Scientist: The site on the bacterial ribonuclease VapC mixes oily helical side chains with arginines and lysines. How does a nanobody accommodate both?

Target sequence: MKDKVLVDTPVWIEFFRGGNDPVSASLKPLLVRNSAAVSGIVVTELYRGAKGERELRFLMKFLEAVDYIKTDEEVYNKAGSMGHNLSKQGIHIGAVDLIIAQTALEHRMSLYSLDRHFERIAEHYPLKLFQ

Starting nanobody: QVQLVEYGGGSVQAGGYLRLSCVASGSISRYPMRGWYRQAPGKERELVASIDDVDVTVYADSVKGRFTISRDNAKNTVYLQMNSLKPEDTAVYYCAAWRLLTDDEDYWGQGTQVTVSS

Modelled complex:
């Protein structure tokens, strides 16, 4: 998993919607050099959001070439502990984001997301955020 | 405000080949998906092939291995190379451009006739 970037759902959505936006400019090079990765929860969110069979078939084909990062029991346990610790400091992160962040931590990957909640996590854990 | 114009349709005998092209203009950067559909008389329009802006392709099972979609971004053009043509490939072929994960409507070309005779 060297030099891989775990890509969160909002980034994928902005990329797939297209346009001359910063997301497309930053994600395309990662895809070309096979540095982009996706987790199971993100795949679930993308497929659930598809607007019919044309989109679902395309998304399935697209993600065949993207590295799939498995989330195991230890990651779930650590995500829960992280959420508990952050809550004691007034920081309330949803379970999905905790699991995504912990997956990136466990695999020592940078996380590419548009959600500012991850900035709060990075203040307390060694989570690397892709710029 | 995307305009799509197809070229390259025509008549050919079974086993022959044709190359369709689709030139896009207008606000095309917001429409990363390009593709070809076809519609035979009395049939619904069906997706033949699609390609995105990082060259991920999808093909209908009926054309896989015979047709190849490609794009030339410098010319804003998408191609459909159709080899080993069969009479059942006879249809009007439409170029389309669309966005994913939005409610935006697709853009369509005017269509070009492909006729494959026995």
């Amino acid at each position: 998993m060297k030099d891989k970037v775990l890509v969160d759902t909002p980034v994928w959505i902005e990329f797939f919607r297209g346009g001359n936006d910063p997301v497309s400019a930053s994600l395309k090079p990662l895809l070309v050099r096979n540095s982009a990765a996706v987790s199971g929860i993100v795949v679930t969110e993308l497929y659930r959001g598809a607007k019919g069979e044309r989109e679902l078939r395309f998304l399935m084909k697209f993600l065949e070439a993207v590295d799939y990062i498995k989330t195991d029991e230890e990651v779930y346990n650590k995500a829960g502990s992280m959420g508990h610790n952050l809550s004691k400091q007034g920081i309330h992160i949803g379970a999905v984001d905790l699991i995504i962040a912990q997956t990136a931590l466990e695999h020592r990957m940078s996380l590419y997301s548009l959600d500012r909640h991850f900035e709060r996590i990075a203040e307390h854990y060694p989570l690397k955020l892709f710029q | 405000q995307v305009q799509l114009v197809e070229y390259g349709g025509g008549s050919v005998q079974a086993g022959g080949y044709l190359r369709l092209s689709c030139v896009a203009s207008g606000s095309i950067s917001r429409y990363p998906m390009r593709g070809w559909y076809r519609q035979a008389p009395g049939k619904e329009r069906e997706l033949v092939a699609s390609i995105d802006d990082v060259d991920v392709t999808v093909y209908a099972d009926s054309v896989k291995g015979r047709f190849t979609i490609s794009r030339d971004n410098a010319k804003n053009t998408v191609y459909l190379q159709m080899n080993s043509l069969k009479p059942e490939d006879t249809a009007v072929y439409y170029c389309a451009a669309w966005r994913l994960l939005t409610d935006d409507e697709d853009y369509w070309g005017q269509g070009t006739q492909v006729t494959v005779s026995s």

Colleague: The structures and binding outcomes here are all computed, never measured. Numbering runs sequentially along each chain, not by an antibody scheme. Swapped residues belong to the binder, and their partners to the target. Each round is compared with the best design so far, the reference.

Scientist: Binder D53 and D106 form salt bridges with target K28 and R54. What do D53H and D106S do?

Colleague: Predicted binding is far weaker, with no reliable placement of the nanobody. Losing both charge pairs is a plausible cause.

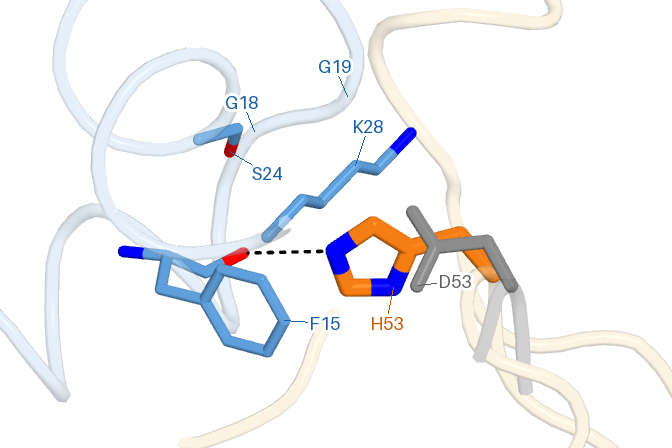
D53H near target F15 and K28, with the old side chain gray, the new orange and target residues blue. Here and below, any dashes link polar atoms that lie close in one sampled model; a bond that most other predictions lack is treated as absent in the text.

Scientist: And V58T, W98D and L100G? Binder V58 rests against target F58 and K61, W98 against R54, and L100 against F16, E55 and F58.

Colleague: They are expected to reduce affinity sharply, and no dependable pose emerges. All three remove hydrophobic surface, which probably matters here.

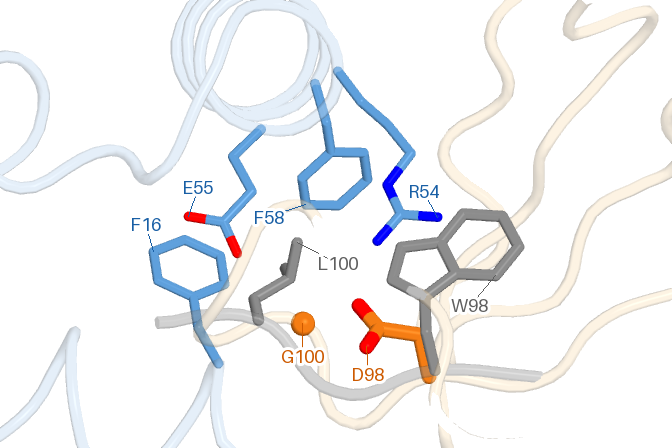
L100G and W98D laid onto the earlier pose, near target F16, R54 and F58.

Scientist: What about D53T and T102S? D53 pairs with target K28, and T102 lies against R17.

Colleague: This is predicted to improve binding and becomes the reference. T53 only grazes target F15 and K28, and S102 grazes K51 and E55. These sparser contacts don't explain the gain.

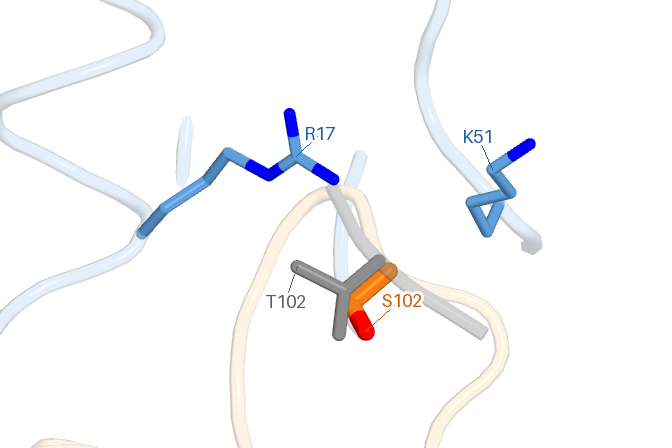
T102S beside target R17 and K51.

Scientist: Next come T53D, L100F and L101F. T53 grazes target F15 and K28, L100 touches F16, E55 and F58, and L101 touches I13 and F16.

Colleague: Predicted binding is stronger, and all three carry forward alongside S102. D53 regains its salt bridge. F100 adds target L59, while F101 adds L46, G49 and L59 and keeps its backbone hydrogen bonds to R17 and E55. The rings probably fill the hydrophobic space between the helices better than leucine.

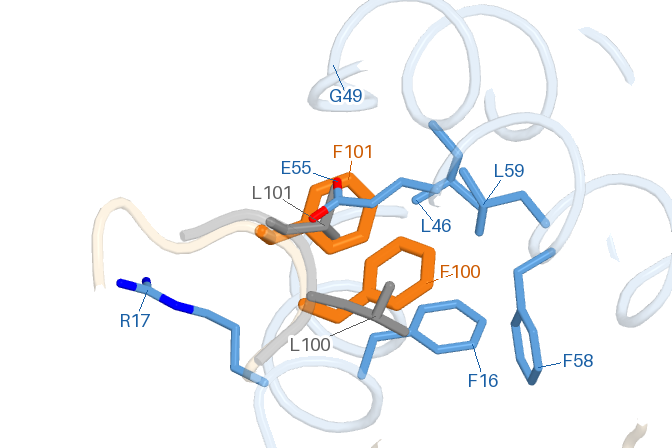
L100F and L101F among target F16, L46, F58 and L59.

Scientist: How about R30L, R99Y and F100W? R30 skims target R17 and G19, R99 hydrogen-bonds to R17's backbone despite their like charges, and F100 sits against F16, E55, F58 and L59.

Colleague: Together they are predicted to impair binding severely, leaving the pose uncertain. Tryptophan may be too bulky, or the R99 bond may be missed.

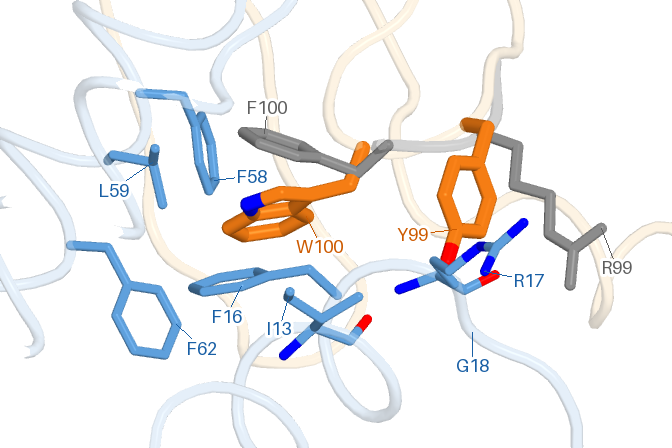
F100W and R99Y laid onto the earlier pose, near target F16, R17 and F58.

Scientist: Take W98M, F100Y and F101Y. W98 leans on target R54, and both phenylalanines touch F16 and L59.

Colleague: Expected affinity falls steeply, without a trustworthy pose. Burying tyrosine hydroxyls among oily side chains could be costly, though W98M may contribute.

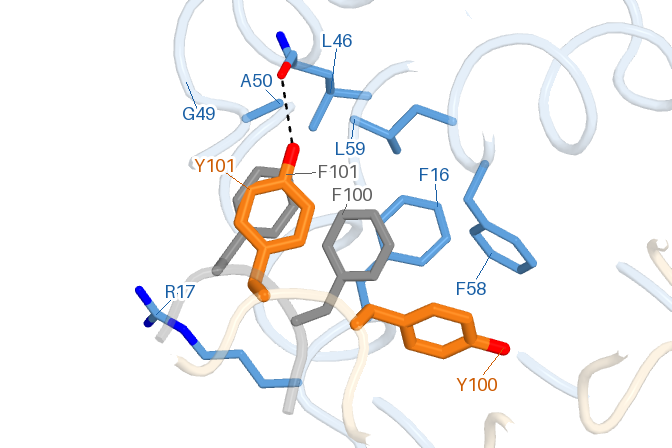
F100Y and F101Y near target F16, L46 and L59.

Scientist: What of V58A, F100Y and F101I? V58 contacts target F58 and K61, while the two rings share F16 and L59.

Colleague: Predicted binding is much weaker, and the arrangement is unresolved. Smaller side chains at binder positions 58 and 101 may leave gaps, and the hydroxyl may fit poorly.

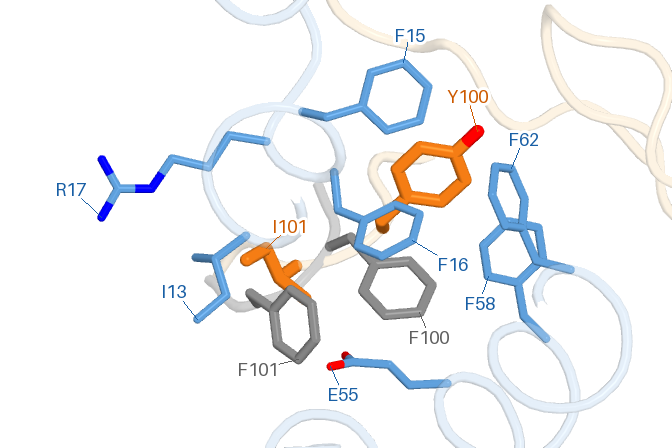
F101I and F100Y near target I13, F16 and F58.

Scientist: And P32R, Y59W and S102P? P32 sits against target G18, Y59's backbone bonds to R57, and S102 brushes K51 and E55.

Colleague: These swaps are expected to reduce affinity greatly, with no credible pose. Arginine might be repelled by target R17, or proline might distort the binder's CDR3 loop.

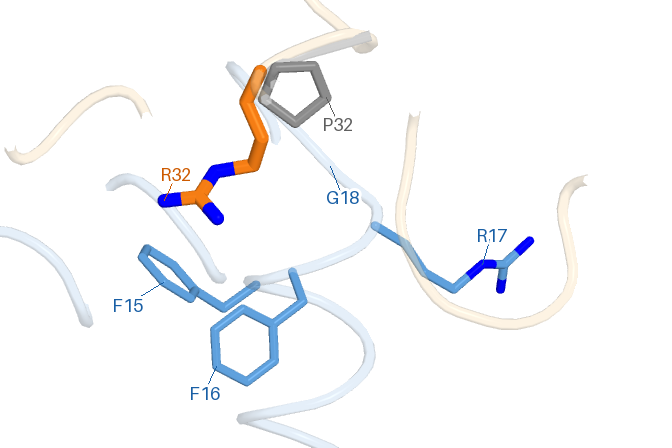
P32R beside target R17 and G18.

Scientist: Suppose we take W98F and S102T, where W98 contacts target R54 and S102 brushes K51 and E55.

Colleague: Predicted binding is weaker. F98 meets target F58 instead, while T102 touches R17 and makes a backbone hydrogen bond to K51. Binder S29 loses its bond to target G19. That loss, or removing tryptophan's broad face from the arginine, may outweigh the gains.

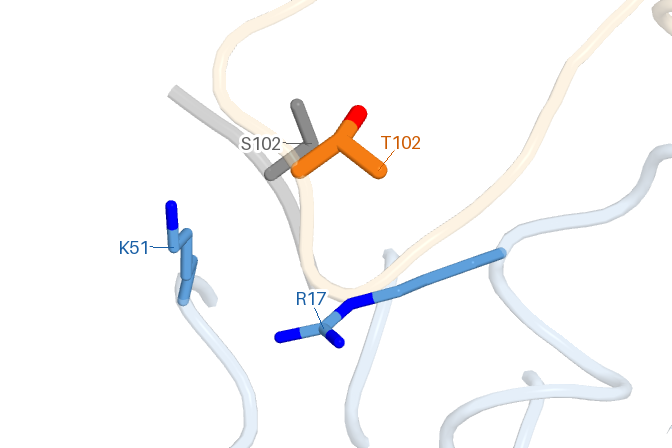
S102T with target R17 and K51.

Scientist: What happens with S29I and R30L in CDR1? S29 bonds backbone to backbone with target G19, and R30 skims R17 and G19.

Colleague: The pair is predicted to impair binding heavily, and no pose is convincing. A backbone bond needs no particular side chain, but two oily replacements could reshape the loop presenting it.

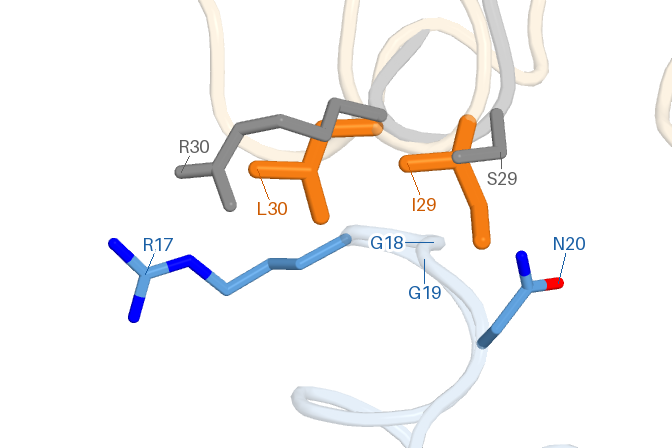
S29I and R30L laid onto the earlier pose, near target R17, G19 and N20.

Scientist: And T57L with S102A? T57 lightly touches target K61, as S102 does K51 and E55.

Colleague: Predicted binding is far weaker. L57 still only grazes K61, A102 gains a backbone bond to K51, and binder L47 loses contact with target R54. Such modest changes don't explain so large a drop.

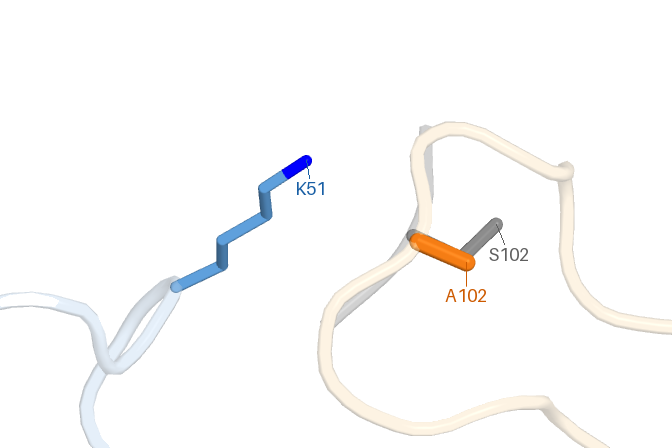
S102A beside target K51.

Scientist: This round has I51G and D106N. I51 hardly reaches target F58, and D106 forms the salt bridge with R54.

Colleague: A large loss of affinity is expected. G51 remains marginal, N106 holds R54 with a neutral hydrogen bond, and binder D53 loses its bridge to target K28. Weaker charge pairing may be responsible, or glycine may loosen CDR2.

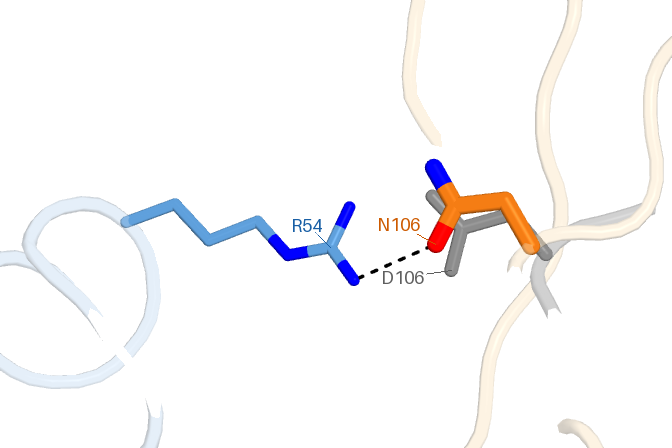
D106N beside target R54.

Scientist: What about F100L and F101L? Both rings touch target F16 and L59, and F101 also reaches L46 and G49.

Colleague: Predicted binding is much weaker. The leucines keep F16 but lose L46, G49 and L59, and CDR1 loses contacts with target G18 and G19. This isolates the phenylalanines as a pair and suggests that their reach matters.

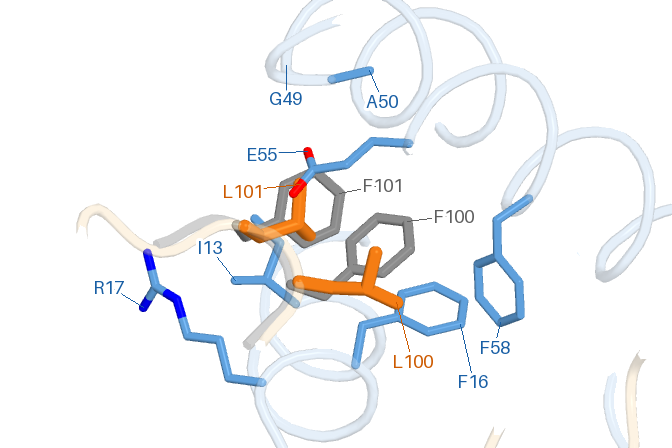
F100L and F101L among target I13, F16, G49 and F58.

Scientist: Consider T57W, V58W and R99M. T57 grazes target K61, V58 contacts F58 and K61, and R99 bonds to R17's backbone.

Colleague: They are predicted to impair binding greatly. W57 settles against K61, but W58 moves to target R57, M99 loses the hydrogen bond, and binder D53 loses its salt bridge. The added bulk apparently cannot replace those interactions.

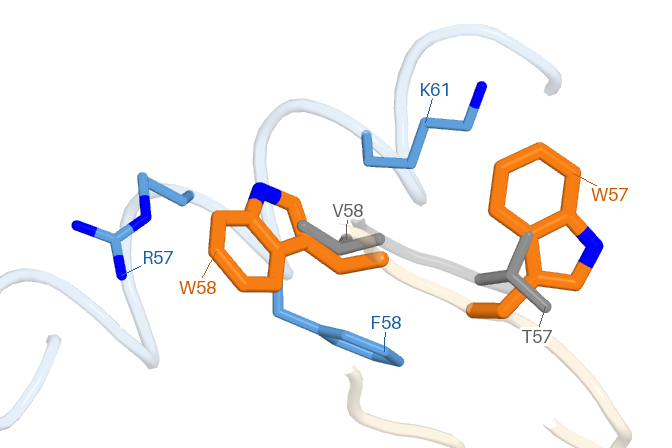
T57W and V58W near target R57, F58 and K61.

Scientist: How do D53Y, V54I and D106Y fare? The aspartates pair with target K28 and R54, and V54 touches F15, K28 and F62.

Colleague: Expected affinity is far lower, and the pose shifts. Y53 hydrogen-bonds to target S24 and F15's backbone, I54 contacts F15, S24 and K28, and Y106 lies against R54. Both salt bridges are gone, probably costing more than the new contacts repay.

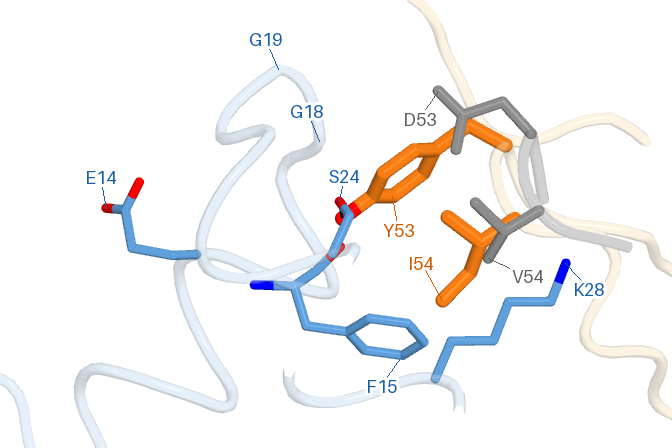
D53Y and V54I near target F15, S24 and K28, with the old binder laid onto the new pose.

Scientist: And D52N? Binder D52 rests against target F58.

Colleague: This swap is expected to enhance affinity and joins the reference. N52 keeps that contact, binder P32 gains target R17, and F101 gains A50, although Y59 loses its bond to R57. A neutral amide is plausibly easier than a charge to bury beside an aromatic ring.

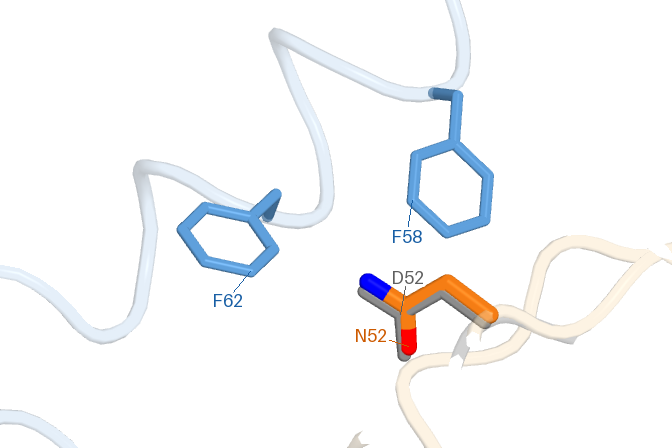
D52N beside target F58 and F62.

Scientist: Which design is best overall?

Colleague: The one carrying D52N, L100F, L101F and T102S, whose predicted binding is far stronger than the starting nanobody's.

Final sequence: QVQLVEYGGGSVQAGGYLRLSCVASGSISRYPMRGWYRQAPGKERELVASINDVDVTVYADSVKGRFTISRDNAKNTVYLQMNSLKPEDTAVYYCAAWRFFSDDEDYWGQGTQVTVSS

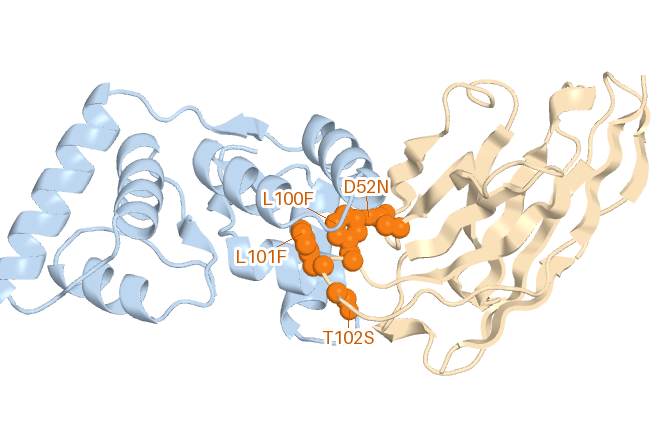
The final complex, with the target pale blue, the binder pale orange and side chains that differ from the start as orange spheres.

Scientist: So what does this target want from a binder?

Colleague: The predictions favor phenylalanines at binder positions 100 and 101, filling the hydrophobic patch around target F16, L46, F58 and L59, and neutral asparagine at 52 beside target F58. Around that core, the favored design keeps aspartates at 53, 103 and 106 facing target K28, K51 and R54. It also has valines at 54, 56 and 58 for compact packing, W98 against target R54, and hydrogen bonds from S29 and R99 to the target's backbone. Serine stays at 102, though its contribution is never isolated.

The predictions disfavor returning both rings to leucine. Designs that put tyrosine or tryptophan in that core, give up the K28 and R54 salt bridges together, or make CDR1 oilier also fare poorly, but those warnings rest on combined swaps.